A histidine near the start of the target chain marks the site for this 72-residue minibinder. The target is SixA, a phosphohistidine phosphatase from Legionellaceae.

Target sequence: MKIYLVQHGESLDKEMDPQQSLSPKGINDIEKLGQYLDHNKTEIDHIFHSGKRRAEQSASILASHFSSLMESEIHPGLNPLDDVNPIVSEINQQQKDIMLVGHMPFLGKLVSKLVVLDEEKSLVAFVPGTITCLERTDAGKWQINWIRRPDK

Starting binder: SERARILSFRQFLEELLEYFESGEFDEEELRAYLAKLAAKAAEGGEERLQRILEEFRRRIDRVAAERARAAQ

Here is the predicted structure of the unmutated complex.
Amino acid sequence: MKIYLVQHGESLDKEMDPQQSLSPKGINDIEKLGQYLDHNKTEIDHIFHSGKRRAEQSASILASHFSSLMESEIHPGLNPLDDVNPIVSEINQQQKDIMLVGHMPFLGKLVSKLVVLDEEKSLVAFVPGTITCLERTDAGKWQINWIRRPDK
Amino acid sequence: SERARILSFRQFLEELLEYFESGEFDEEELRAYLAKLAAKAAEGGEERLQRILEEFRRRIDRVAAERARAAQ
């Protein structure tokens, strides 16, 4: 069982865009990530996002690389400052390969809670457009499978 | 050790400020989150963490005041 944790692409400042849509670089980085996942024949069952514009846009771009019928879904509890424990419980109670498109510090805490059971440890240096693949072993333990960060 | 824990907490707050300044969350969300951390510190009798959180809250007050003056 694998899960994919994506920090949204780079977004515009609120002064330039109150909705903080993805910047041109953010769009390009997420498109390259989608191409990479498609080229590697990555399979996922669902794509969830926080509902913030930058996460929704990132999830939509990624979904287009999997299937013409793949759609991303808003999921509660993925905001930057949300408690990770409800999401940890959901992840541990299901067997589907899912992608979560969200934010720091939430994603960093989620990785650390799953892998070393301590959300206060720092394991992955996320930047906008980073993906971390976690894999659950047969023993039920989570491991970092791989990390991909955008260029530059 | 207690020193390492305090240093890690200070580092976390510095990162939190960076995310706030980048626009990942707004002031209302940040203040609600800090209130939750302060409540947990108070429940645990963690006086040093409580002082660190109050110092950080004052930094947020100063940042907000500077933004208000810059908007005039």

Every structure and binding verdict here is computed, and none has been checked by experiment.

That histidine is the target's H8. From a loop, binder E24 hydrogen-bonds to it and to target H103, and forms a salt bridge with target R54. The binder's first two helices cover target L81, M104, P105 and K109. Each candidate makes swaps in the current lead, initially the starting binder, and is judged against it.

Binder S22, in helix 1, only grazes target Q20. What does S22→N do?

Prediction: The swap is predicted to be deleterious, so serine stays. Asparagine grazes Q20 too, and the contacts do not explain the loss.

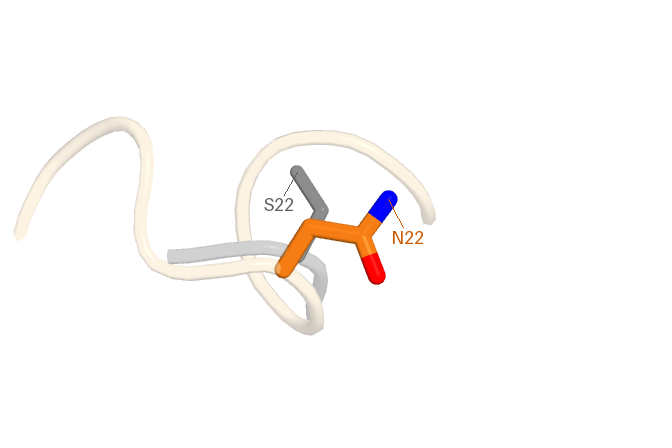
S22→N, with the old side chain gray and the new one orange; target residues, blue in close-ups, are too distant to be drawn here. These views use one predicted model apiece and draw its polar contacts as dashes; a bond that most other predictions lack is treated as absent in the text.

Binder Y19, in helix 1, rests against target M104 and P105. How does Y19→N fare?

Prediction: Predicted binding is stronger, and this candidate becomes the current lead. N19 keeps only M104, and binder F25 leaves target P80. However, binder F9 and F12 now meet target E120, and binder E15 hydrogen-bonds to target S122. The smaller side chain may let helix 1 settle differently.

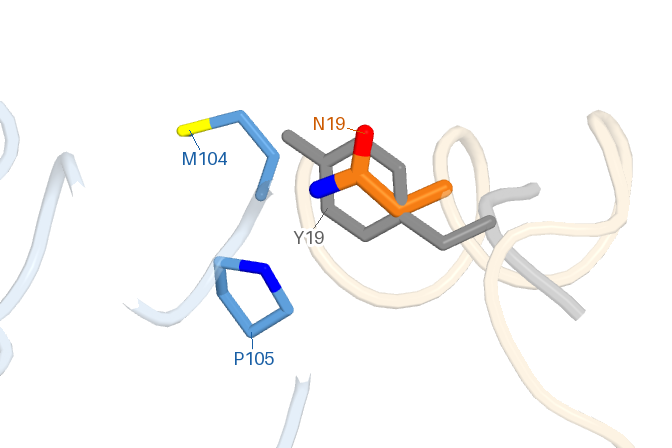
Y19→N beside target M104 and P105.

Binder F12, in helix 1, lies against target K109 and E120. What follows from F12→V?

Prediction: Predicted binding is much weaker, and F12 stays. Valine scarcely reaches E120, while binder F9 and L16 lose target E120 and P105, respectively. The ring probably covers the carbon stretches of the lysine and glutamate in a way that short valine cannot.

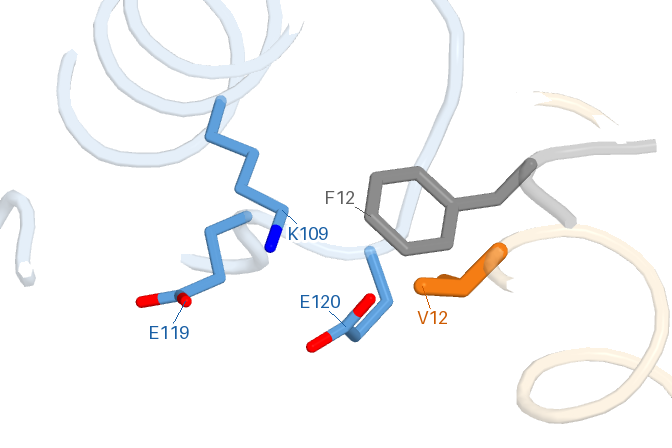
F12→V with target K109, E119 and E120.

What if the same ring, touching target K109 and E120, is exchanged by F12→D?

Prediction: This swap is predicted to be strongly deleterious and is dropped. Aspartate puts a negative charge near E120, and binder F9, E15 and L16 lose contacts. Repulsion may add to the damage, but the valine result suggests that losing the ring is already costly.

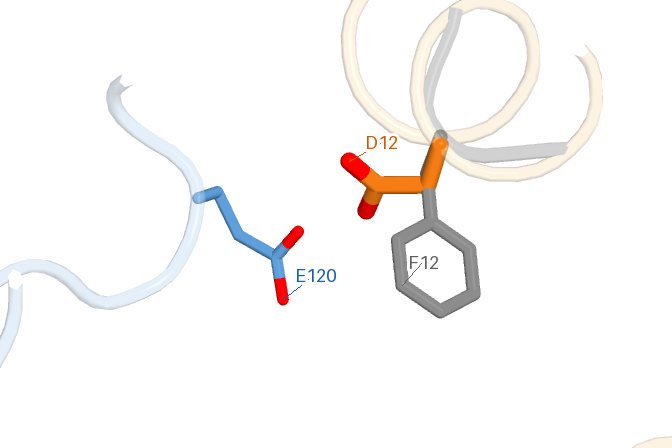
F12→D near target E120, with the old binder laid onto the new pose.

In the current lead, loop residue E24 hydrogen-bonds to target Q7, H8 and H103, and holds target R54 by a salt bridge and a backbone hydrogen bond. What happens with E24→Y?

Prediction: Predicted binding is sharply reduced, so E24 remains. The candidate cannot be placed reliably on the target. A bulky, neutral ring presumably cannot replace a carboxylate among these polar groups.

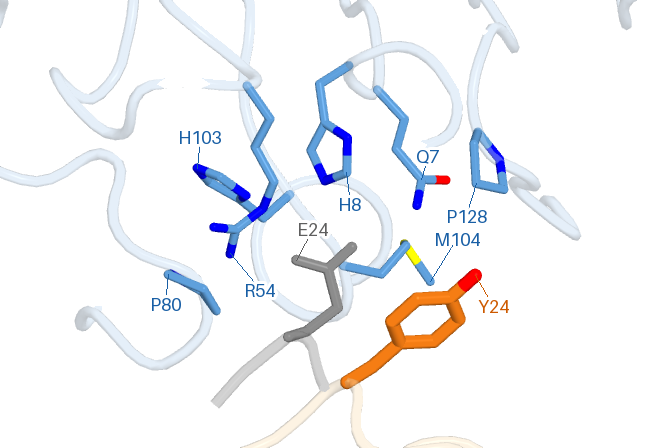
E24→Y laid onto the earlier pose, among target residues including Q7, H8, R54 and H103.

In helix 2, binder L30 brushes target L81, while binder Y33 leans on L81 and hydrogen-bonds to target K109. How does L30→H/Y33→W compare?

Prediction: Predicted binding is far weaker, and neither swap is kept. No trustworthy pose emerges. Polarity at 30 or bulk at 33 could be responsible, but this candidate cannot separate them.

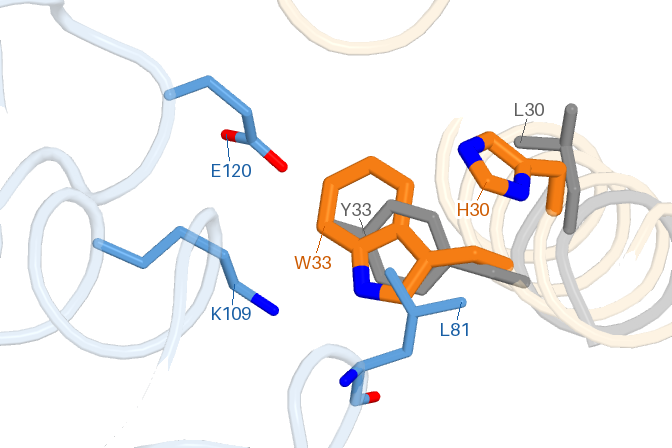
L30→H/Y33→W laid onto the earlier pose, with target L81, K109 and E120.

Binder Y33 offers its ring to target L81 and a hydrogen bond to target K109. What is the effect of Y33→F?

Prediction: Predicted binding is reduced, and tyrosine stays. Phenylalanine preserves the L81 contact but has no hydroxyl to bond with K109. That bond seems to matter, since the candidate falls behind even though binder F25 regains target P80.

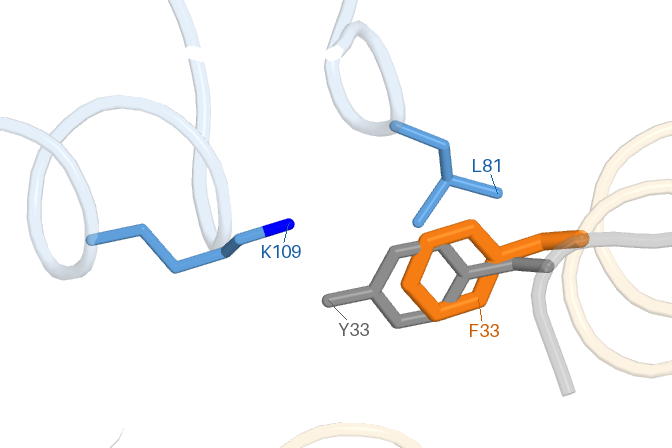
Y33→F beside target L81 and K109.

Binder E15, in helix 1, hydrogen-bonds to target S122. Where does E15→D leave the design?

Prediction: Predicted binding is essentially unchanged, and the current lead keeps E15. The shorter aspartate only skims S122, suggesting that this hydrogen bond contributes little.

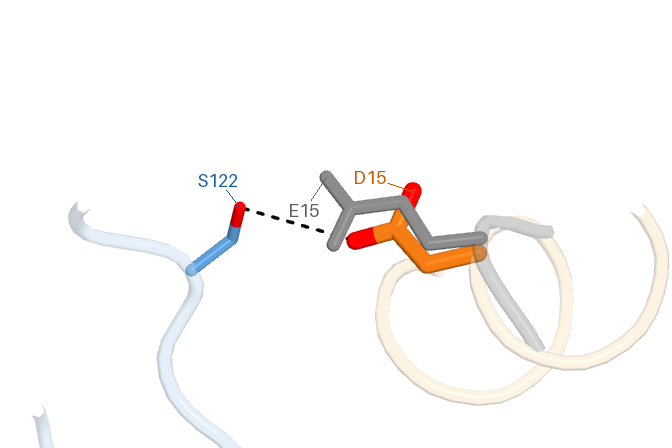
E15→D beside target S122.

Binder L30, in helix 2, makes glancing contact with target L81. What comes of L30→Q?

Prediction: The swap is predicted to be highly deleterious, so leucine remains. The candidate has no dependable pose. So light a contact hardly explains this; leucine may instead support the binder's own hydrophobic core. That would also fit the earlier candidate carrying polar H30.

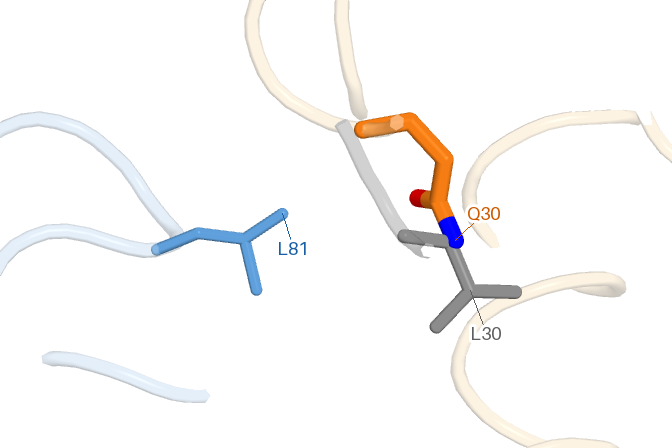
L30→Q near target L81.

Binder L49, in helix 3, has no consistent contact with the target. What does L49→K do?

Prediction: Predicted binding is improved, and K49 joins the current lead. It forms a salt bridge with target E120, while binder F25 trades target P105 for P80. The long, positive side chain reaching an acidic partner is the likely source of the gain.

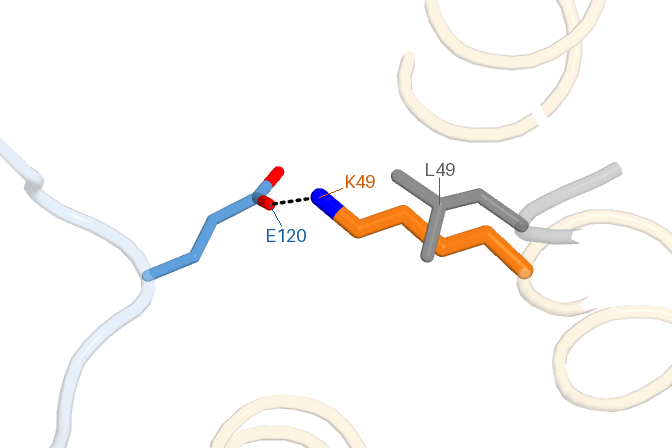
L49→K with target E120.

Binder E47, also in helix 3, lacks a regular partner on the target. How does E47→R fare?

Prediction: The swap is predicted to be neutral and is not adopted. Arginine finds no lasting partner either, so positive charge on this helix apparently helps only where it can pair up.

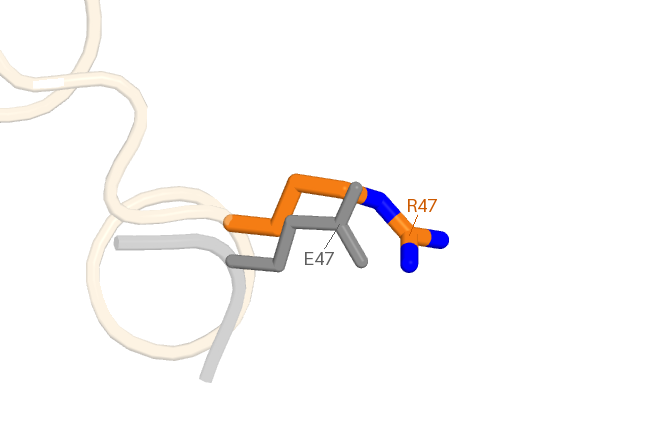
E47→R, with no target residue near enough to draw.

Binder F25, in the loop, sits against target P80 and L81, and binder K49 pairs with target E120. What happens with F25→H/K49→L?

Prediction: Predicted binding is greatly reduced, and both swaps are discarded. H25 still meets P80 and L81, but the E120 bridge disappears and the binder shifts. Its F9 and F12 lose their contacts, while its D26 and E29 form salt bridges with target K52. Undoing K49 probably costs something; the histidine's share is unknown.

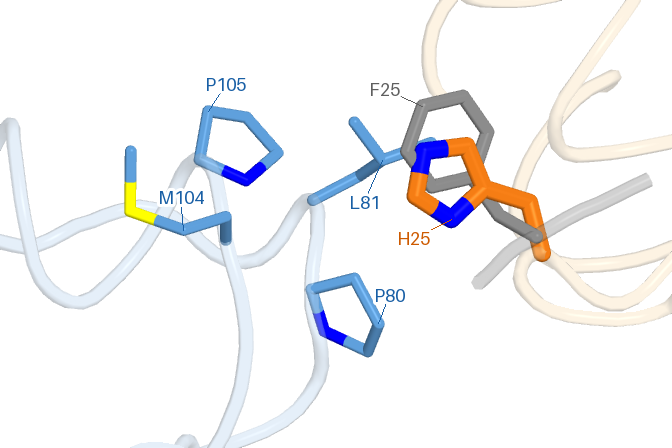
F25→H with target P80, L81, M104 and P105.

In helix 1, binder Q11 touches target S122, and binder E18 has no stable contact. What follows from Q11→L/E18→G?

Prediction: Predicted binding is about the same, so the current lead stands. Leucine still touches S122, binder N19 gains target P105, and binder F25 loses target P80. Neither original side chain appears essential.

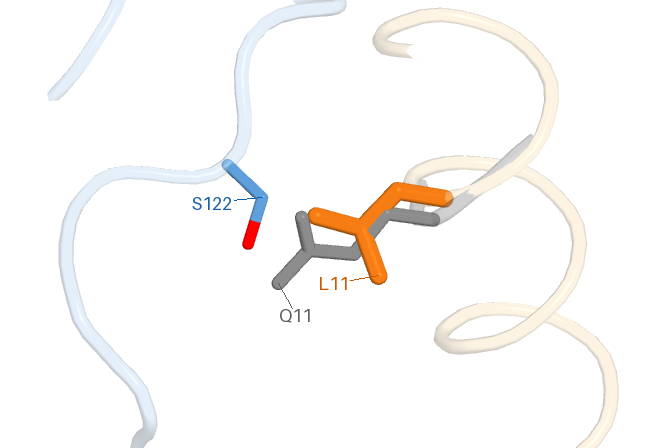
Q11→L beside target S122.

Also in helix 1, binder F9 rests on target E120, while binder F20 makes no sustained target contact. How does F9→Y/F20→W compare?

Prediction: The pair is predicted to be beneficial, and both swaps enter the current lead. Y9 stays on E120, and W20 remains without a target partner. Elsewhere, binder S8 hydrogen-bonds to the backbone of target S122, binder F25 reaches target P105, and binder K40 forms a salt bridge with E120. The helices may have adjusted subtly, though neither swap can be credited alone.

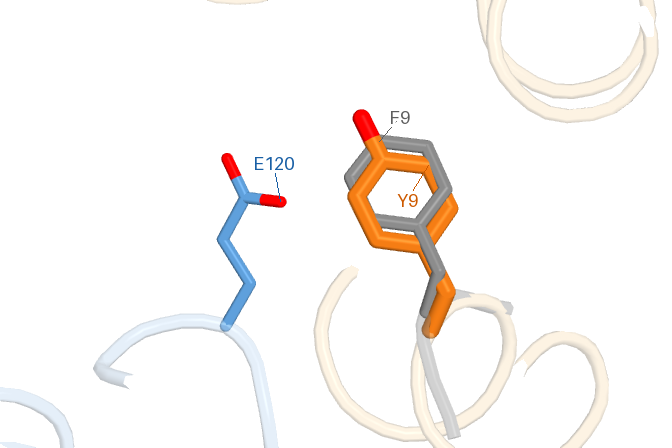
F9→Y beside target E120.

Binder L16 and N19, in helix 1, contact target P105 and M104, respectively. What is the effect of L16→E/N19→I?

Prediction: Predicted binding is much weaker, and the pair is rejected. E16 keeps P105 and forms a salt bridge with target K109, while I19 touches both M104 and P105. Yet binder S8 and Q11 lose target S122, and binder K40 loses its bridge to target E120. Charge against a nonpolar patch, or a branched side chain at 19, may unsettle the helix.

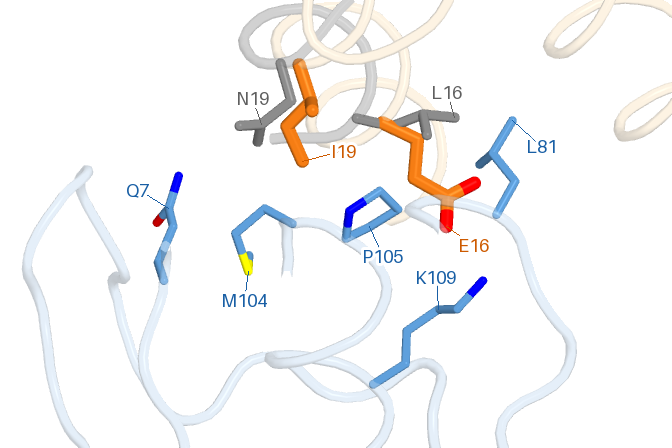
L16→E/N19→I with target residues including M104, P105 and K109.

Binder E29, in helix 2, only just reaches target L81. What comes of E29→Y?

Prediction: The swap is predicted to be strongly deleterious, so E29 stays. Tyrosine lies against L81 and hydrogen-bonds to target D82, and binder L37 gains target E120. These added contacts leave the loss unexplained.

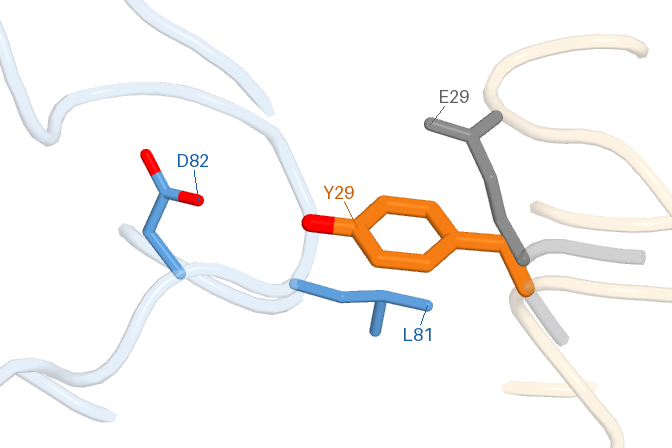
E29→Y with target L81 and D82.

The best design overall carries F9→Y/Y19→N/F20→W/L49→K. Its predicted binding is far stronger than that of the starting binder, and its interface is modelled with confidence.

Final binder: SERARILSYRQFLEELLENWESGEFDEEELRAYLAKLAAKAAEGGEERKQRILEEFRRRIDRVAAERARAAQ

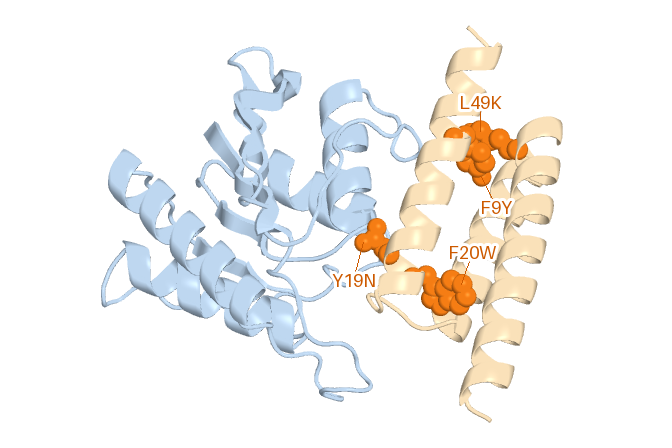
The final complex, with the target pale blue, the binder pale orange and the side chains that differ from the start as orange spheres.

Against this target, the predictions favor a glutamate at binder position 24 to engage target H8, R54 and H103. They favor an aromatic ring at 12 across target K109 and E120, and a tyrosine at 33 that both covers target L81 and bonds to K109. Nonpolar binder residues L16 and F25 cover the target's P80, L81 and P105 patch, although neither was swapped alone. Binder lysines at 40 and 49 complement target E120, asparagine suits position 19 better than tyrosine, and binder Y9 and W20 are favored as a pair.

On the binder, the predictions argue against a small or acidic residue at 12, a polar one at 30, asparagine at 22, tyrosine at 24 or 29, and removing the hydroxyl at 33.